The target is a TRAM domain-containing protein from Bacteroidota.

Target sequence: MGGGGSYSRYSRRIPDNNPEDNCDKLHFITDLQKIQQNITKYNVDDILEVKLDVVNNIYVEGNHGICGYITAMSATQLIRCLKKGKQFIATILSISNTSCRVEVTPL

Starting nanobody binder, numbered sequentially along its chain: QVQLVESGGGLVQAGGSLKVSCAASGREDNILFTAWFRQAPGKEREFVSGIGRRGGKFYADSVKGRFTISRDNTKNTVSLQMDSLKPEDTAVYYCAAFERTSDDGGNLELETYWGQGTQVTVSS

Co-folded model of the target and the binder:
């Protein structure tokens, strides 16, 4: 089960109440925060890397530098998964000079 | 439909190099992300490296600095140059293409297409 607005494609027999992080199912849509001025260099469908800095800020970075930050409700789980070495991409769904909506997908 | 064909696997001594390649055909213009995964016996399939349509490159920590992904747009081919190979790199390597899908509900998902896999074996 992912964050707001996302869907799980599976209804297989996986218990929902387990306390463990399921990093393979952490999949959600969010608007990036702290949008950087280089945002104008990116386009819909661009694939970005989801990264963690030393103070646990989640940022999203492409070939033209950092695009913005993730502070969504799933951020705590995402931090734990990133610290375990699980990788995620962010796919740009919509973009303007001041906004960027991404879909975060585990690899 | 998208078709993926891998090549270039084989047997190599530790410290050696191999290049695996993935040729795409069909609806390759819809592919947003092409990636290599690997699966060793008794382990789950894991991400190795990927490349976005606009050139962004991604690597798992375990292969950074040793593996290099590249794309030849004239041949619709994505390649993984694997240097400084270790026995731990032994696995079947799978090419995967991530295609944007849309449905009437406005949901966007990446649909994954897989190649057949190519065996890479690194001997001690």
């Amino acid at each position: 089960m992912g964050g707001g607005g996302s869907y799980s494609r599976y209804s297989r027999r996986i218990p929902d109440n387990n306390p463990e992080d399921n990093c393979d199912k952490l999949h959600f849509i969010t608007d990036l925060q702290k949008i950087q001025q280089n945002i104008t260099k990116y386009n819909v469908d661009d694939i970005l890397e989801v990264k963690l800095d030393v103070v646990n800020n989640i940022y999203v970075e492409g070939n033209h530098g950092i695009c913005g930050y993730i502070t969504a409700m799933s951020a705590t789980q995402l931090i734990r998964c990133l610290k375990k070495g699980k990788q995620f991409i962010a796919t740009i769904l919509s973009i303007s000079n001041t906004s960027c909506r991404v879909e975060v997908t585990p690899l | 439909q998208v078709q993926l064909v891998e090549s270039g696997g084989g047997l190599v001594q530790a410290g050696g190099s191999l290049k695996v390649s993935c040729a795409a055909s069909g609806r390759e213009d819809n592919i947003l992300f092409t990636a290599w995964f690997r699966q060793a016996p008794g382990k789950e399939r894991e991400f190795v490296s990927g490349i976005g349509r606009r050139g962004g490159k991604f690597y798992a920590d375990s292969v950074k600095g040793r593996f290099t992904i590249s794309r030849d747009n004239t041949k619709n081919t994505v390649s993984l140059q694997m240097d400084s190979l270790k026995p731990e790199d032994t696995a079947v390597y799978y090419c995967a293409a991530f295609e944007r899908t849309s449905d009437d509900g406005g949901n966007l998902e990446l649909e994954t297409y897989w190649g057949q896999g190519t065996q890479v074996t690194v001997s001690s």

All structures and outcomes here come from computed predictions, and none from measurement.

What's the binding verdict on E109D, in the binder's CDR3 loop?

Prediction: Indifferent, with no real change in modelled binding. The glutamate only grazes target E103, whereas the shorter aspartate hydrogen-bonds to target H27. The pose shifts, and binder L110 settles against target T105. These new contacts bring no evident net benefit, so the starting design remains the incumbent, the best design so far.

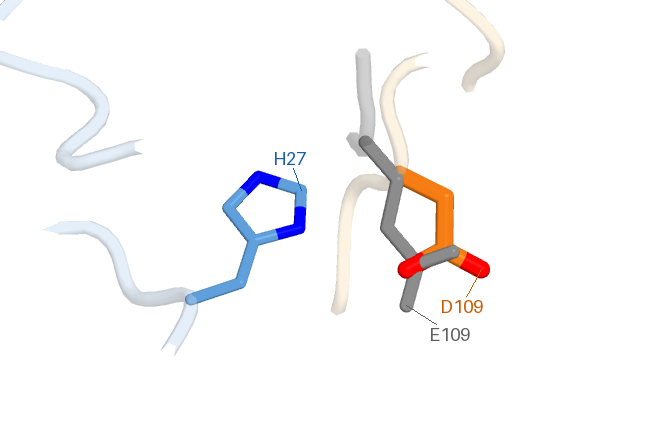
E109D beside target H27, with the old binder laid onto the new pose, the old side chain in gray, the new one in orange and the target in blue. Only one of the repeated predictions is pictured each time, with dashes for its possible hydrogen bonds; some don't hold up in repeat predictions, and the text doesn't count them.

How does the variant with F58H and L108R bind compared with the incumbent?

Prediction: It is expected to bind more weakly. In CDR2, F58 rests against target I47, L48 and E49, and the more polar histidine loses L48. In CDR3, arginine gives up the leucine's contact with target L93 and finds no lasting partner. The binder shifts, breaking the salt bridges from its R54 and R100 to target D46 and D45, respectively. Poorer hydrophobic packing is a plausible cause, though neither edit can be singled out. Both are dropped.

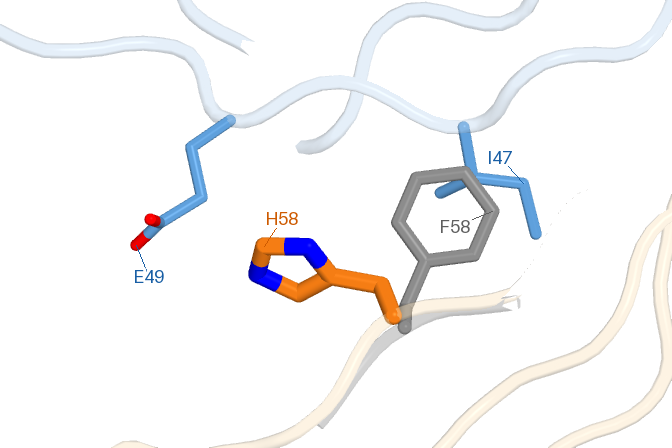
F58H with target I47 and E49, the old binder laid onto the new pose.

Following L110S, how does the binder compare with the incumbent?

Prediction: It binds worse in the model. This CDR3 leucine lies lightly against target I89, T91 and T105, while serine, in a shifted pose, only brushes target H27. A large nonpolar side chain may help position the loop even without close packing. L110 stays.

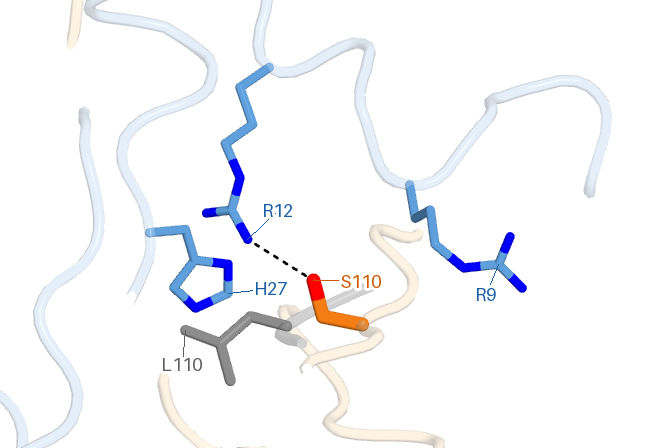
L110S with target R9, R12 and H27, the old binder laid onto the new pose.

Does the L108F variant represent an improvement in predicted binding?

Prediction: Yes, an improvement. Phenylalanine keeps the leucine's contact with target L93 and also reaches target E103. The broad ring probably covers more of these strands while preserving a nonpolar partner for L93. L108F is carried into the new incumbent.

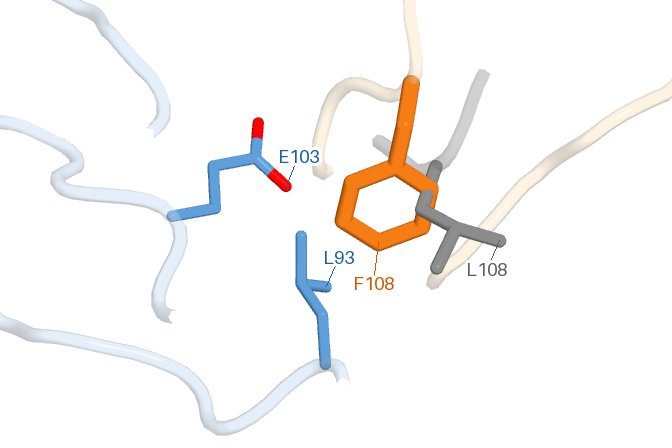
L108F with target L93 and E103.

Do L32T, R53N and F108D together make the modelled association less stable?

Prediction: Yes, much less stable. In the incumbent, L32 of CDR1 leans on target D45, binder R53 forms a salt bridge with that same aspartate, and binder F108 covers target L93 and E103. The variant cannot be placed reliably, so its contacts are unknown. Removing a positive charge and adding a negative one near acidic target residues could both hurt, but the effects cannot be separated. No edit is kept.

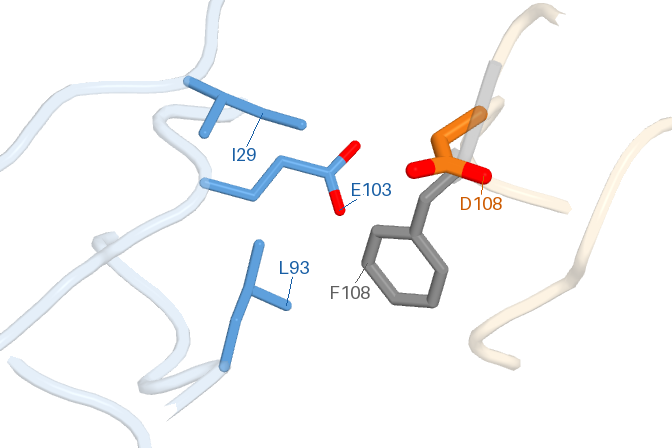
F108D with target I29, L93 and E103, the variant laid onto the earlier design's pose.

Please excuse the basic question, but what does F58L do to predicted affinity?

Prediction: Reduces it. Leucine still meets target I47, L48 and E49, and even adds I89. However, the pose moves: binder L32, F47 and R54 lose their packing against target D45, Q87 and N43, respectively. Gains such as a salt bridge from binder R100 to target E103 apparently fail to compensate. The phenyl ring may seat the whole binder better, and F58 is retained.

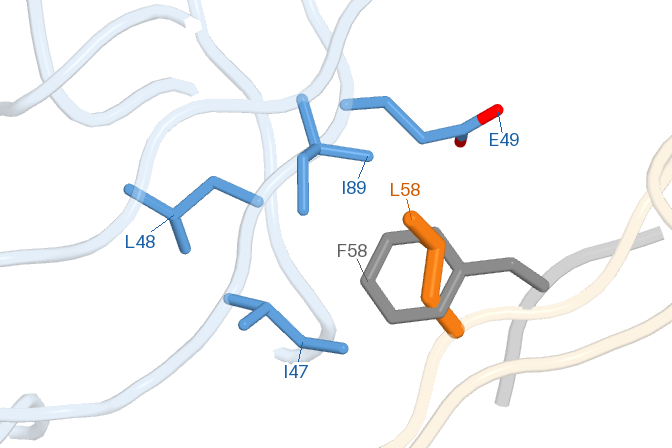
F58L with target I47, L48, E49 and I89.

What's the binding verdict on F58A?

Prediction: Unfavorable, with far weaker computed binding. Alanine merely skims target I47 and I89, giving up the ring's packing across I47, L48 and E49. In the altered pose, binder K64 pairs with target E49 but also approaches the like-charged target K51, and binder R54 loses its salt bridge to target D46. The drop is steeper than with leucine, suggesting that this strand needs a bulky partner. The incumbent stands.

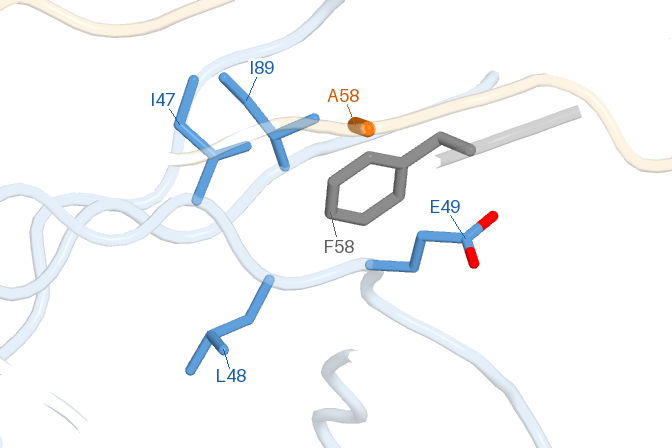
F58A with target I47, L48, E49 and I89.

How does the variant with G56L and R100K bind relative to the incumbent?

Prediction: It is expected to bind more tightly. G56 in CDR2 hardly reaches target N63, whereas leucine lies against target L48, G62 and N63. In CDR3, lysine preserves the arginine's salt bridge to target D45 and adds packing there. Binder L32 also gains contact with target I47, and binder F58 with target I89. Filling the space beside the glycine is a plausible benefit, but neither edit is tested alone. Both enter the incumbent.

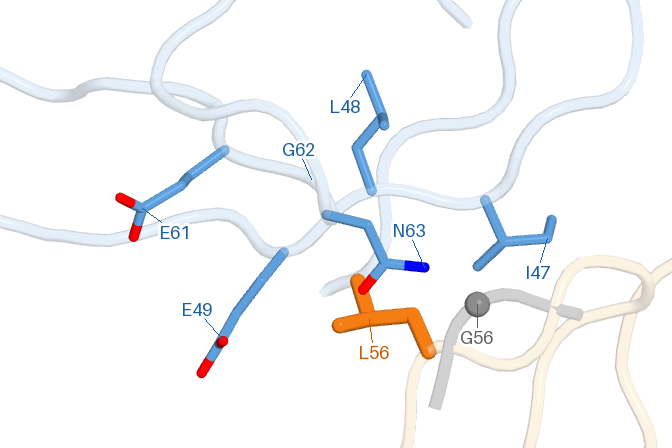
G56L among target residues including L48, G62 and N63.

Following L110A, how does binding compare with the incumbent's?

Prediction: Modelled binding is far worse. The leucine's light contacts with target I89, T91, E103 and T105 give way to a faint one with target H27. The pose shifts, bringing binder F108 against target I29. Such slight contacts hardly explain so large a loss, though, as with serine, a small residue may leave CDR3 poorly supported. The edit is discarded.

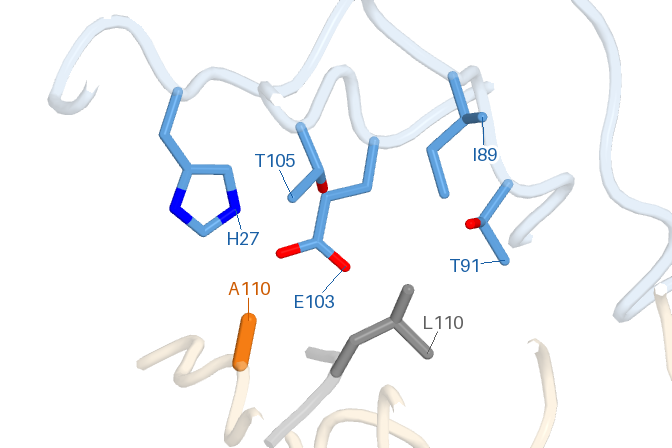
L110A with target H27, I89, T91, E103 and T105.

Do N107I and L110I together improve predicted binding?

Prediction: No, they are a regression. Binder position 107 trades a glancing contact with target L93 for one with target R9. Isoleucine at 110 stays loosely beside target T91, E103 and T105 but loses I89. Leucine's shape may matter as well as its hydrophobicity, although N107I could equally be responsible. Neither edit is kept.

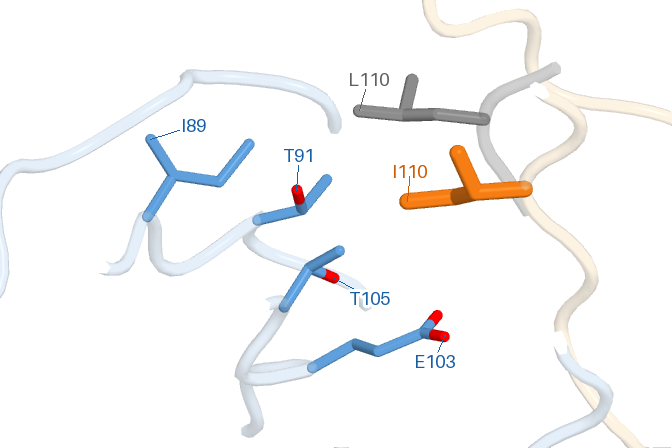
L110I with target I89, T91, E103 and T105.

Do R53D, R54W and Y59I, all in CDR2, make the modelled association less stable?

Prediction: Yes, far less stable. Beforehand, binder R53 grazes target D45, binder R54 forms a salt bridge with target D46, and the backbone of binder Y59 hydrogen-bonds to target Q87. Afterward, no dependable pose emerges. An acid and a bulky ring may suit the target's aspartates poorly, but no single edit can be blamed. The incumbent is unchanged.

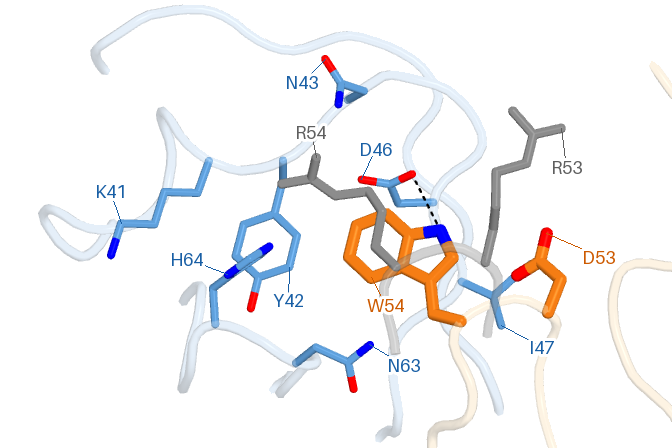
R54W and R53D among target residues including N43, D46, I47 and N63.

Another basic question: what does E109Y do to predicted affinity?

Prediction: Leaves it about the same. Binder E109 sits near target E103, which is also negatively charged. Tyrosine removes that pairing but, in a shifted pose, makes only marginal contact with E103. Relieving the repulsion seems insufficient by itself, and the incumbent keeps E109.

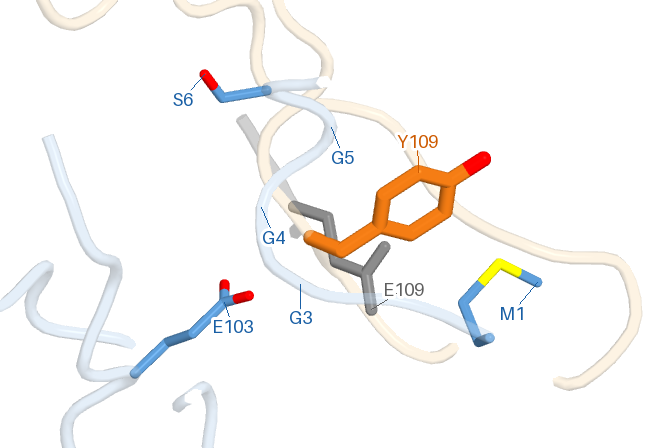
E109Y with target E103, M1 and G3 through S6.

What's the binding verdict on K100Y?

Prediction: Unfavorable, with much weaker binding expected. The lysine both lies against target D45 and forms a salt bridge with it, while the tyrosine variant has no trustworthy pose. Since arginine and lysine both support that bridge, the lost positive charge is the likely cause, though the ring's bulk may contribute. K100 stays.

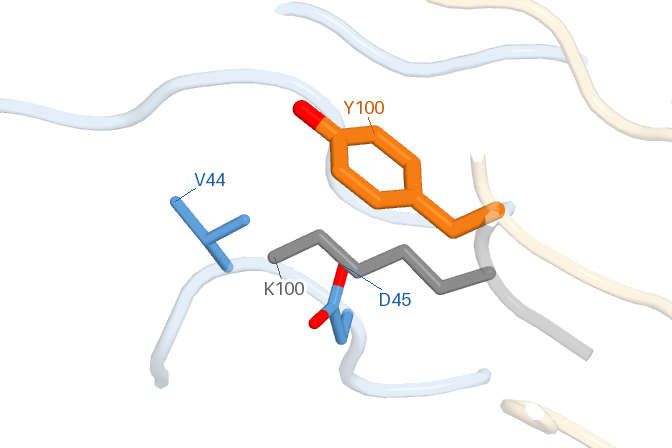
K100Y with target V44 and D45.

How does the R53K variant bind compared with the incumbent?

Prediction: It is expected to bind about as well. In this incumbent, R53 only brushes target D45, and lysine has no consistent target contact. The exchange preserves the charge and sacrifices little contact, which may explain the indifference. R53 is retained.

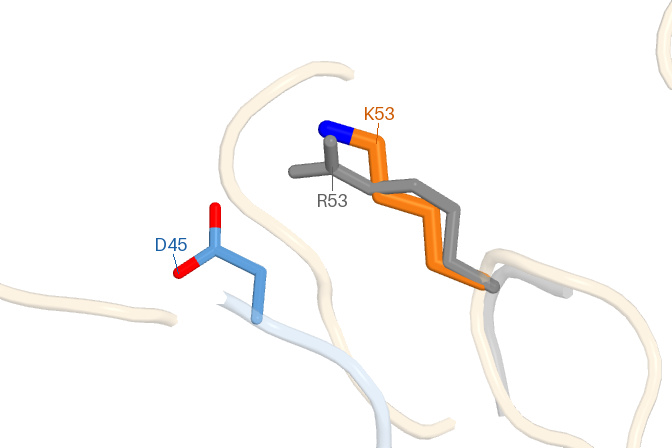
R53K with target D45.

Following R54Q, how does the binder compare with the incumbent?

Prediction: It binds better in the model. Glutamine still lies against target D46, replacing the arginine's salt bridge with a hydrogen bond, and a backbone hydrogen bond to target N63 appears. A shorter, neutral polar side chain seems to fit here well enough to make the charge unnecessary. R54Q joins the incumbent.

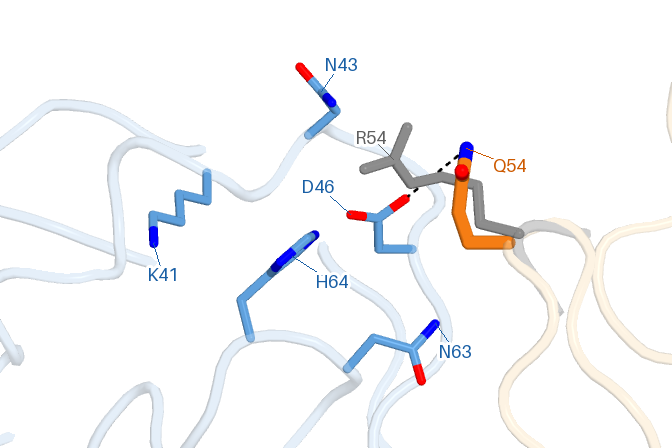
R54Q with target K41, N43, D46, N63 and H64.

Does the variant with G52A, N107P and E109Y represent an improvement in predicted binding?

Prediction: Yes, an improvement. At binder position 52, alanine turns a faint contact with target I47 into packing. Proline at 107 grazes target I29, where asparagine has no regular partner. Whereas binder E109 hardly meets target E103, tyrosine lies across target D45, T91 and L93, hydrogen-bonds to D45 and makes a backbone hydrogen bond to E103. The pose shifts, and binder K100 loses its packing against D45 but keeps the salt bridge.

E109Y alone makes little difference in an earlier incumbent, so its fit may depend on other changes, perhaps proline stiffening the loop. No edit can take sole credit, and all three are carried forward.

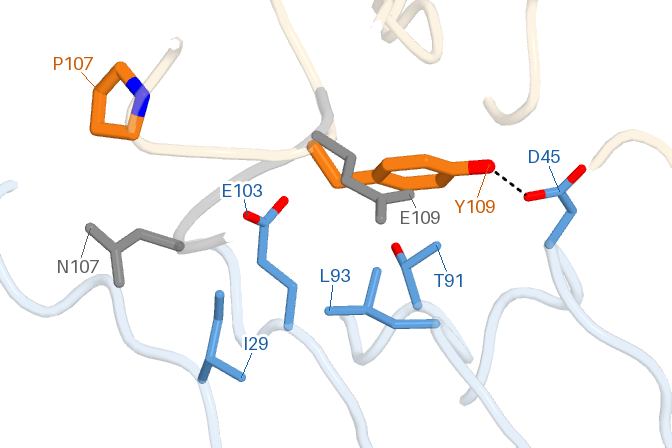
E109Y and N107P with target I29, D45, T91, L93 and E103.

Which design is best overall?

This last incumbent, which carries G52A, R54Q, G56L, R100K, N107P, L108F and E109Y, is predicted to bind far better than the starting design, with a confidently modelled interface.

Final sequence: QVQLVESGGGLVQAGGSLKVSCAASGREDNILFTAWFRQAPGKEREFVSGIARQGLKFYADSVKGRFTISRDNTKNTVSLQMDSLKPEDTAVYYCAAFEKTSDDGGPFYLETYWGQGTQVTVSS

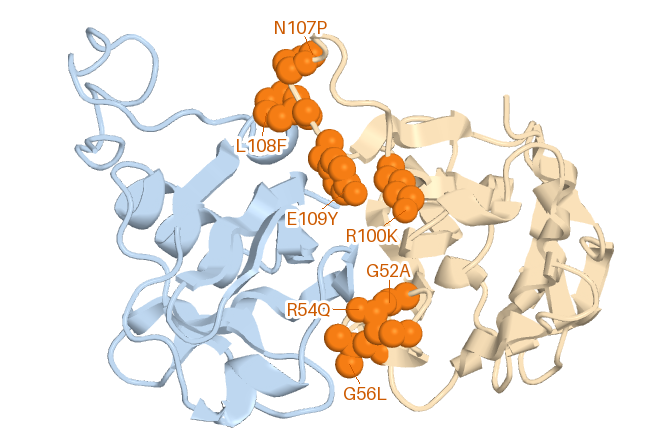
The whole final complex, with the target in pale blue, the binder in pale orange and side chains that differ from the start as orange spheres.

What does this target want from a binder?

The predictions favor broad nonpolar coverage of the target's strands. Binder L32, F33, A52 and F58 gather around target I47, binder L56 covers target L48, and binder F33, F37, F47 and F98 surround target L107, although that aromatic cluster is never edited. Phenylalanine is the best residue tried at binder positions 58 and 108, the latter ending up against target H27 and E103. Leucine is preferred at binder 110, and tyrosine at 109 fits in the company of the other final edits.

Around the target's aspartates, the predictions favor a positive side chain at binder 100 to pair with target D45, joined in the final model by binder R53, where lysine is also tolerated. Target D46 is better served by a hydrogen-bonding glutamine at binder 54 than by arginine.

They argue against shrinking binder F58 or L110 and against replacing the charge at 100 with tyrosine. Charged residues at binder 108 and loss of the positive charge at 53 also look unpromising, though that evidence comes only from combined edits.